Changes to a minibinder against a glutaredoxin domain-containing protein

The target is a glutaredoxin domain-containing protein from Sphaerotilaceae.

Target sequence: MPSALTAAQRRELALFVAVVLTATLAWEGWGLWRTSQQDQALRAVVQPGDLRLISSVTCPFCTQARLRLREAQVPFSECFIERDAACAAEFQAHGAPGTPLVLVRGQAQLGFRAERVVQALQARRQAAERGR

Starting binder: PSPFMQKIIRIVALIIDIIAILAYLEVLLSGKASLETFLAIAIITQKIHYEARKRLEELDDKMQEYPFPPGSKEYRKYLGLDDDDQ

This is the structural model for those sequences.
């Protein structure tokens, strides 16, 4: 029985536990806030038709990308290389580098990263503005 | 990060917290508890949380950039999960 602790020692331990747990919960909340900011950036820049996922049915990262985009309410299309011959042909045309292959207005990125998608679409917007 | 990686980060955070609580309990039982030891252990714990989360998020980023199918030996070598058999 750990009753060797005095009342003062129990209060010190409870304070330490409270501080550590509070800091851990604050860190979790900060992480969720950062993810929300990335989702807002995606929604601000992505238009229908901008994103296409070339996926595999056995790919857990494809599932994660799909869920991330759905939660962010970001428009995208998706095809599966095992189910669609045109999808498989498109995958092969890009060199079959792995899944998910994220096509941002036709430019291929291996794997889904919100920052890369936002940067690519912002770069295209600036290029279009210069070409006017 | 991915839902899978988020679960791992939470488990690692709990383990780090448990270790920190046990470390402070040891300090209390040894009679060396002070404001300085309280703050030192708390600050070290938060630095360890930050480093562990950073390392796990970097691993998650590498997994999403991988050029080979998930589950392959090449994929595991790319992540550093398998060494060459020696």
């Amino acid at each position: 029985m750990p009753s060797a602790l005095t009342a003062a020692q129990r209060r010190e331990l409870a304070l330490f536990v409270a501080v550590v747990l509070t800091a851990t919960l604050a860190w979790e909340g900060w992480g969720l806030w950062r993810t929300s900011q990335q989702d807002q950036a995606l929604r601000a820049v992505v238009q229908p038709g901008d994103l296409r996922l070339i996926s595999s049915v056995t790919c857990p990262f494809c599932t994660q990308a799909r869920l991330r985009l759905r939660e962010a309410q970001v428009p995208f299309s998706e095809c599966f290389i095992e189910r669609d011959a045109a999808c498989a042909a498109e995958f092969q045309a890009h060199g079959a580098p792995g899944t998910p292959l994220v096509l941002v207005r036709g430019q291929a990125q291996l794997g889904f990263r919100a920052e890369r998608v936002v940067q690519a679409l912002q770069a295209r917007r600036q290029a279009a503005e210069r070409g006017r | 990060p991915s839902p899978f990686m988020q679960k791992i980060i939470r488990i690692v955070a709990l383990i780090i917290d448990i270790i920190a609580i046990l470390a402070y309990l040891e300090v209390l039982l040894s009679g060396k508890a002070s404001l300085e030891t309280f703050l030192a252990i708390a600050i070290i714990t938060q630095k360890i949380h930050y480093e562990a989360r950073k390392r796990l998020e970097e691993l998650d980023d590498k997994m999403q950039e991988y050029p080979f199918p998930p589950g392959s030996k090449e994929y595991r070598k790319y992540l550093g999960l398998d060494d060459d058999d020696q």

Nothing here is measured: all structures and effects on binding are a model's predictions.

The first mutant is F4V/D61E. Binder Phe4, in helix 1, grazes target Gln64, and Asp61, in helix 2, grazes target Arg113. Between this mutant and the starting design, neither is predicted to be the better binder. Val4 finds no steady partner, while Glu61 forms a salt bridge with Arg113 and binder Glu65 gains one with target Arg116. These charge pairs may add little, or may offset a cost at position 4. The starting sequence remains the working design.

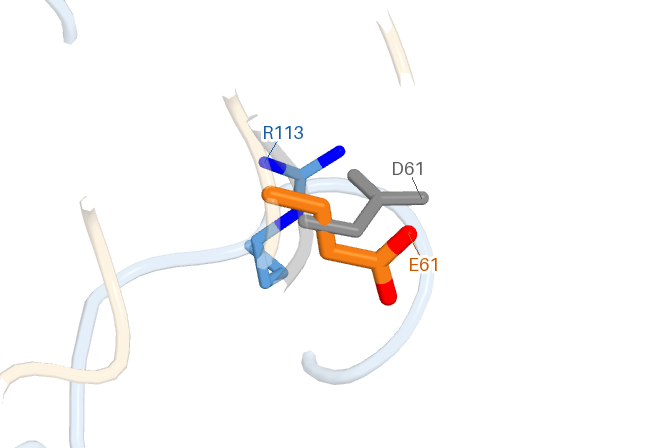
D61E beside target Arg113, with the old side chain in gray, the new one in orange and target residues in blue. These views use one predicted model apiece and draw its polar contacts as dashes; some don't hold up in repeat predictions, and the text doesn't count them.

In Q6R/E74Y, the old Gln6 of helix 1 brushes target Glu28, and Glu74 of helix 3 has no steady target contact. With these changes, the binder is predicted to bind more strongly. Arg6 forms a salt bridge with target Glu71, despite lying near the positive Arg68, while Tyr74 stays off the target. Binder Phe4 gains a backbone hydrogen bond to target Gln64, and binder Pro70 leaves target Pro60. The contacts point to Arg6, though this pair cannot separate the changes. Both enter the working design.

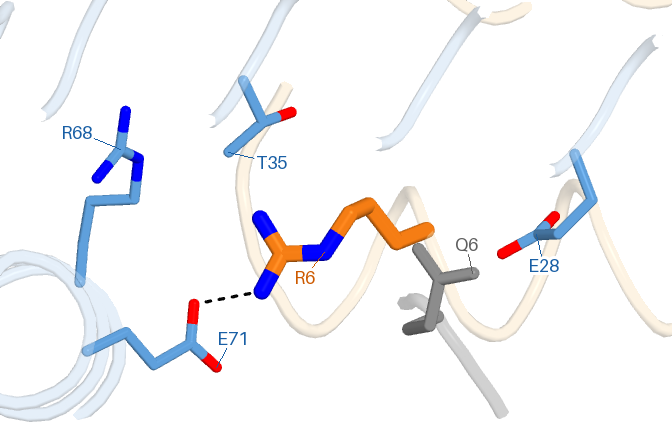
Q6R with target Glu28, Thr35, Arg68 and Glu71.

Y66Q replaces a tyrosine in the loop after helix 2 that lightly touches target Phe61. The mutant is predicted to perform about like the working design. Gln66 only skims target Leu110, so one marginal contact seems to replace another. Tyr66 stays.

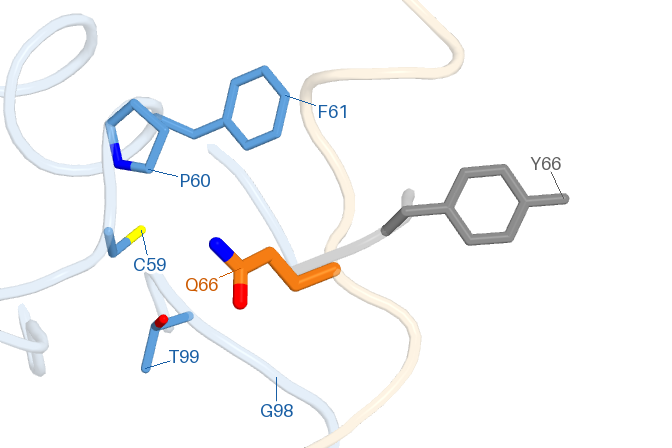
Y66Q near target Phe61, Gly98 and Thr99, with the old binder laid onto the new pose.

E57D/L79A shortens Glu57 of helix 2, which forms a salt bridge with target Arg34, and Leu79 of helix 3, which has no steady partner. Of the two designs, the working design is the better predicted binder. Asp57 loses the bridge, probably for lack of reach, and Ala79 just grazes target Gly95 and Ala96. Binder Phe4 also loses its hydrogen bond, and binder Arg10 its packing against target Glu28. Either change could be responsible, and neither is kept.

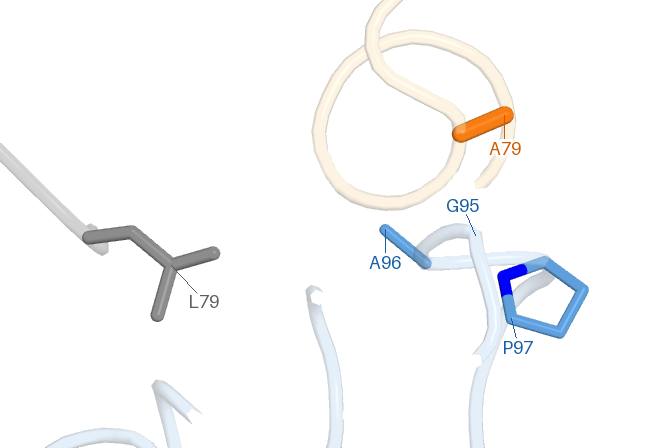
L79A near target Gly95, Ala96 and Pro97, with the old binder laid onto the new pose.

L25Y changes a helix 1 leucine that rests against target Leu5. With this change alone, binding is expected to be stronger. Tyr25 rests against the same Leu5, so no new partner explains the gain; the broad ring may simply cover that hydrophobic side chain better. Tyr25 joins the working design.

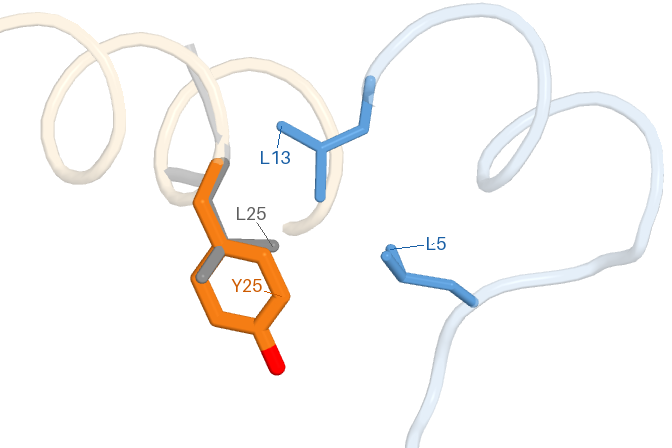
L25Y with target Leu5 and Leu13.

F4V is now tried alone, on a design in which Phe4 makes a backbone hydrogen bond to target Gln64. The mutant is predicted to underperform the working design. Val4 lies against Gln64 without that bond, although binder Ser2 picks up one of its own. The bond was absent when F4V first appeared, which may be why the change seemed harmless then. Phe4 stays.

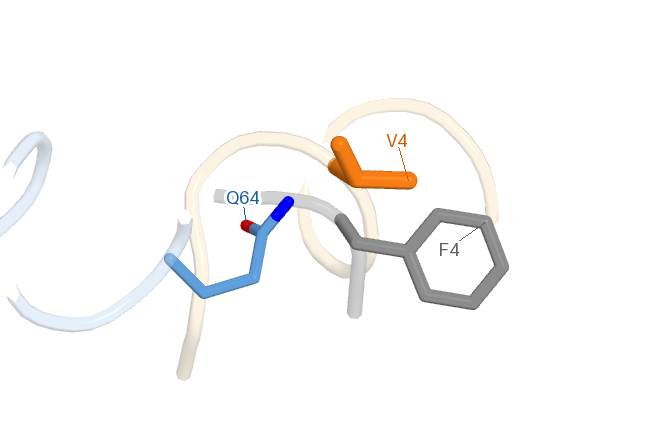
F4V beside target Gln64.

D61K/E65Y removes two acids near target Arg113: Asp61 grazes it, and Glu65, in the loop, forms a salt bridge with it. Compared with the working design, the mutant is the better predicted binder. The pose shifts. Lys61 lies against Arg113 despite their like charges, and Tyr65 settles on target Leu110. Binder Tyr66 gains a backbone-to-backbone hydrogen bond with target Thr99, and binder Phe68 meets target Phe91 and Ala96. Hydrophobic packing and backbone pairing seem to be worth more here than the salt bridge, though neither change can be credited alone. Both are carried forward.

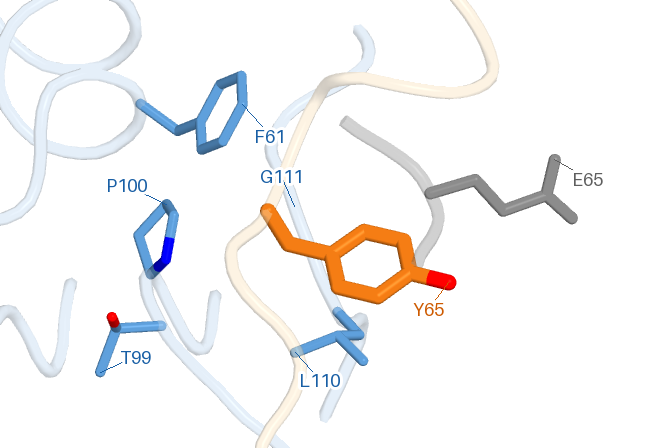
E65Y among target Phe61, Thr99, Leu110 and Gly111, with the old binder laid onto the new pose.

P3M/R6V alters the start of helix 1, where Pro3 sits against target Gln64 and Arg68, and Arg6 pairs with target Glu71. So changed, the binder is predicted to bind much less strongly. Neither Met3 nor Val6 holds a steady contact, and binder Ser2 and Phe4 both let go of target Gln64. Binder Tyr65 gains a contact with target Gly111, but the tip of helix 1 appears to have lost its anchor. Both changes are dropped.

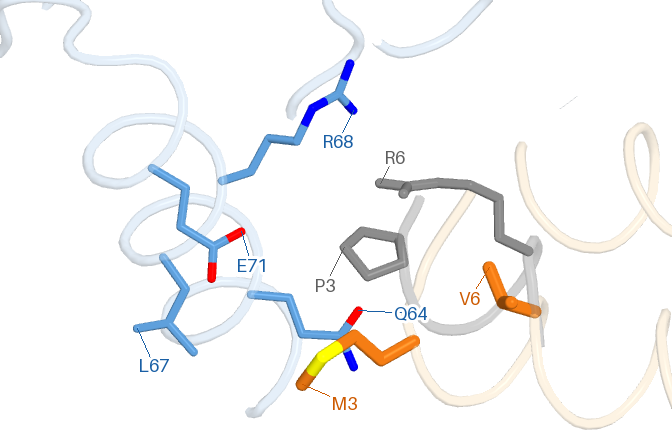
P3M/R6V with target Gln64, Leu67, Arg68 and Glu71.

In P1Q/Y25I, the terminal Pro1 skims target Thr35 and Arg68, and Tyr25 covers target Leu5. The mutant is expected to fall short of the working design. Gln1 remains marginal, near target Gln38 and Arg68, while Ile25 contacts Leu13 instead of Leu5. Among other shifts, binder Phe68 loses target Ala96. Uncovering Leu5 is a plausible cause, consistent with tyrosine's earlier advantage over leucine, but P1Q may contribute. Neither is kept.

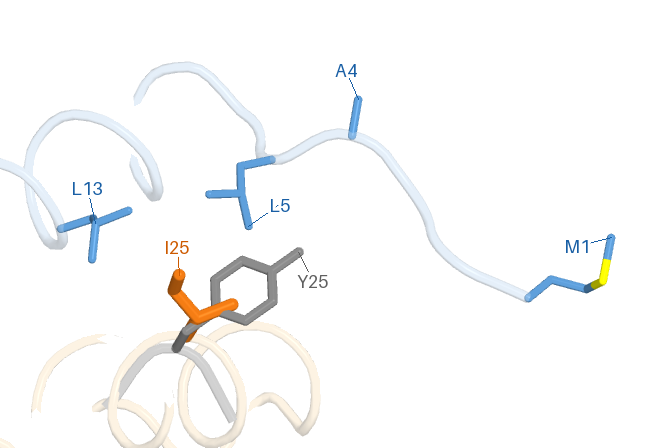
Y25I with target Ala4, Leu5 and Leu13.

P67N replaces a loop proline that only brushes target Pro97 and Gly98. Of the two designs, the working design is by far the better predicted binder. Asn67 makes faint contacts with target Phe61, Gly98, Thr99 and Leu110, while binder Lys61 stops packing against Arg113 and binder Phe68 leaves Ala96. Proline restricts the backbone, so its likely role is to hold the loop in a shape that presents its neighbors to the target. Pro67 stays.

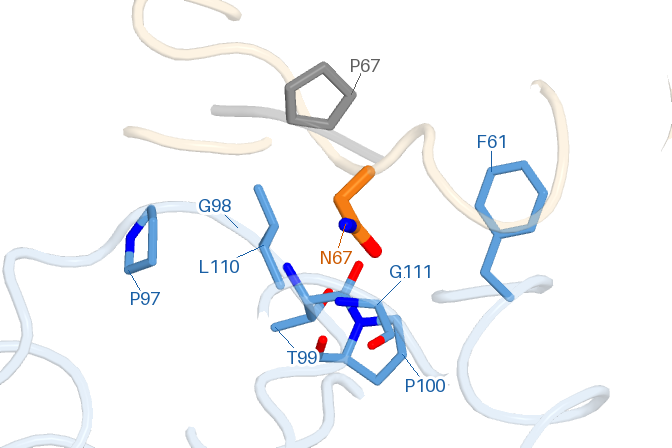
P67N among target Phe61, Pro97, Gly98, Thr99 and Leu110.

D17Y/E57D changes Asp17 of helix 1, which lies against target Val20 and hydrogen-bonds to Thr24, along with Glu57, the partner of target Arg34. With both changes, binding is predicted to be far weaker. The mutant cannot be placed on the target with confidence, so its contacts are unknown. E57D appeared earlier in a milder loss, which suggests, without proving it, that tyrosine is too bulky for position 17. The working design is unchanged.

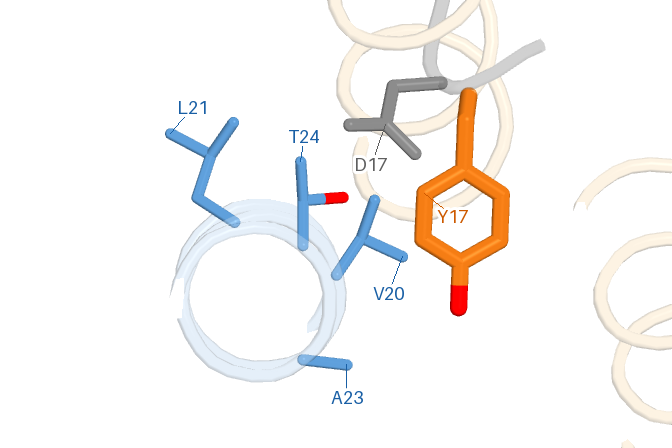
D17Y near target Val20, Leu21, Ala23 and Thr24, with the mutant laid onto the earlier design's pose.

D17N/F38Y combines another change at Asp17, the partner of target Val20 and Thr24, with one at Phe38 of helix 2, which nestles against target Leu15, Phe16 and Val19. The mutant is predicted to underperform the working design by a wide margin. Asn17 retains the aspartate's contacts, whereas Tyr38 keeps only Phe16. Binder Tyr24 gains target Leu13, and binder Phe68 loses Ala96. An added hydroxyl probably suits the greasy patch poorly, but the lost charge at position 17 could matter too. Both changes are dropped.

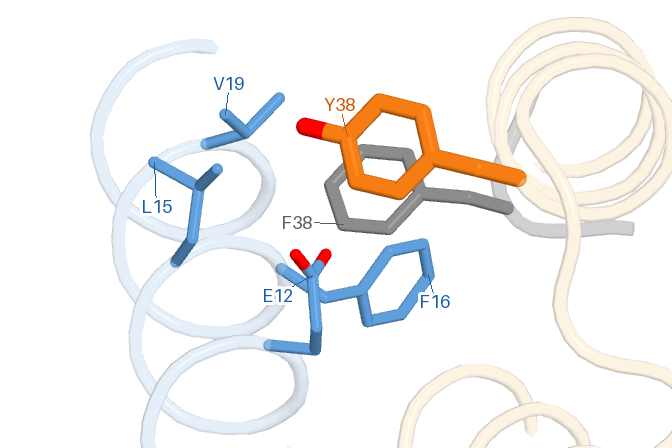
F38Y with target Glu12, Leu15, Phe16 and Val19.

R6Q restores the original glutamine in place of the arginine that pairs with target Glu71. Between the two designs, the prediction strongly favors the working design. Gln6 hydrogen-bonds to target Glu28 instead. Binder Phe4 comes away from target Gln64, although Ser2 gains a hydrogen bond there, and binder Phe68 loses Ala96. This single change isolates the value of Arg6, whose long, positive side chain probably pins the helix tip as neither glutamine nor valine can. Arg6 stays.

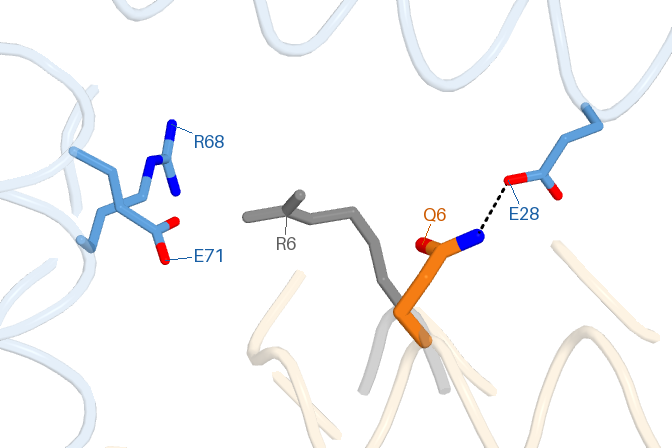
R6Q with target Glu28, Arg68 and Glu71.

In A20D/Q64N, Ala20 of helix 1 starts out against target Phe16, and the binder's own Gln64, in the loop, against target Gly111 and Arg113. With these changes, the binder is expected to bind far less strongly. Both new residues keep those partners, but binder Ile21 loses Phe16, Lys61 loses its packing on Arg113, and Phe68 loses Ala96. A charge pressed against an aromatic face is likely costly, though the shorter Asn64 may also unsettle the loop. Neither is kept.

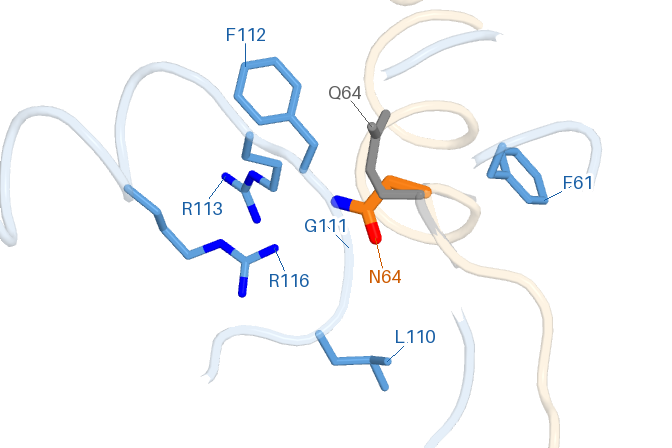
Q64N with target Leu110, Gly111, Phe112 and Arg113.

D17E lengthens the acid that meets target Val20 and Thr24 by one carbon. The mutant is predicted to perform far worse than the working design. Glu17 keeps both partners and adds target Leu21, including a hydrogen bond to its backbone, and binder Tyr66 gains target Cys59 and Pro60. However, binder Ile21 loses Phe16 and Lys61 no longer packs against Arg113. The extra length may lever helix 1 out of its seat, in which case the added contacts come at the price of overall fit. Asp17 stays.

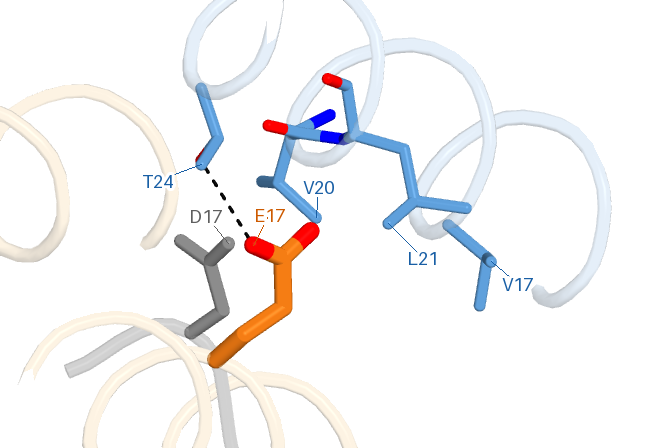
D17E with target Val17, Val20, Leu21 and Thr24.

A20S/F68M changes Ala20, which faces target Phe16, and the loop's Phe68, which touches target Phe91 and Ala96 and pairs its backbone with Pro97. Of the two designs, the working design is the better predicted binder. Ser20 still meets Phe16, and Met68 keeps Phe91 and the backbone bond but misses Ala96. Binder Tyr66 moves from target Phe61 to Cys59. A polar group beside Phe16, as with Asp20, or the loss of the ring at position 68 could explain the result. Both changes are dropped.

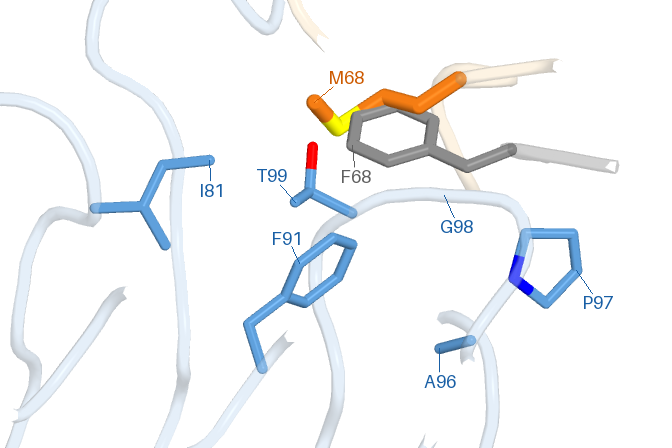
F68M with target Phe91, Ala96, Pro97 and Thr99.

The best design overall carries Q6R/L25Y/D61K/E65Y/E74Y. It is predicted to bind far better than the starting design, and its interface is modelled with confidence.

Final binder: PSPFMRKIIRIVALIIDIIAILAYYEVLLSGKASLETFLAIAIITQKIHYEARKRLEELDKKMQYYPFPPGSKYYRKYLGLDDDDQ

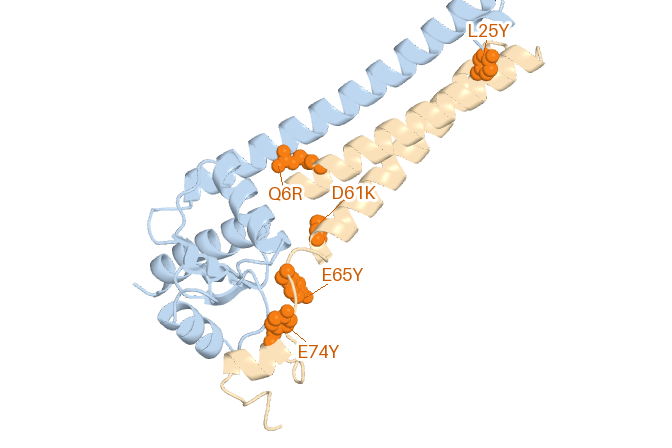
The whole final complex, with the target in pale blue, the binder in pale orange and side chains that differ from the start as orange spheres.

Along the target's N-terminal helix, the predictions favor close hydrophobic packing. Binder Ala20, Ile21, Tyr24, Phe38 and Ile41 surround target Phe16, Tyr25 and Leu29 cover Leu5, and His49 and Tyr50 meet Trp27, although several of these are never varied. Position 25 does best with an aromatic ring. Paired changes suggest keeping position 20 small and nonpolar and position 38 free of a hydroxyl. Opposite target Thr24, position 17 favors the short aspartate, and even glutamate fares badly.

Among charge pairs, the clearest preference is for arginine at binder position 6, reaching target Glu71, with Pro3 and Phe4 beside target Gln64. Binder Arg10 pairs with target Glu28, and position 57 appears to need glutamate's length to reach target Arg34.

In the binder's loop, the predictions favor a rigid Pro67, with Tyr65 against target Leu110, Phe68 against Phe91 and Ala96, and backbone pairing with Pro97 and Thr99. Target Arg113 does not seem to need an acidic partner, since Lys61 and Tyr65 together do better than the original acids. The changes to avoid are those that loosen this loop or the tip of helix 1, crowd position 17, or bring polar groups against target Phe16.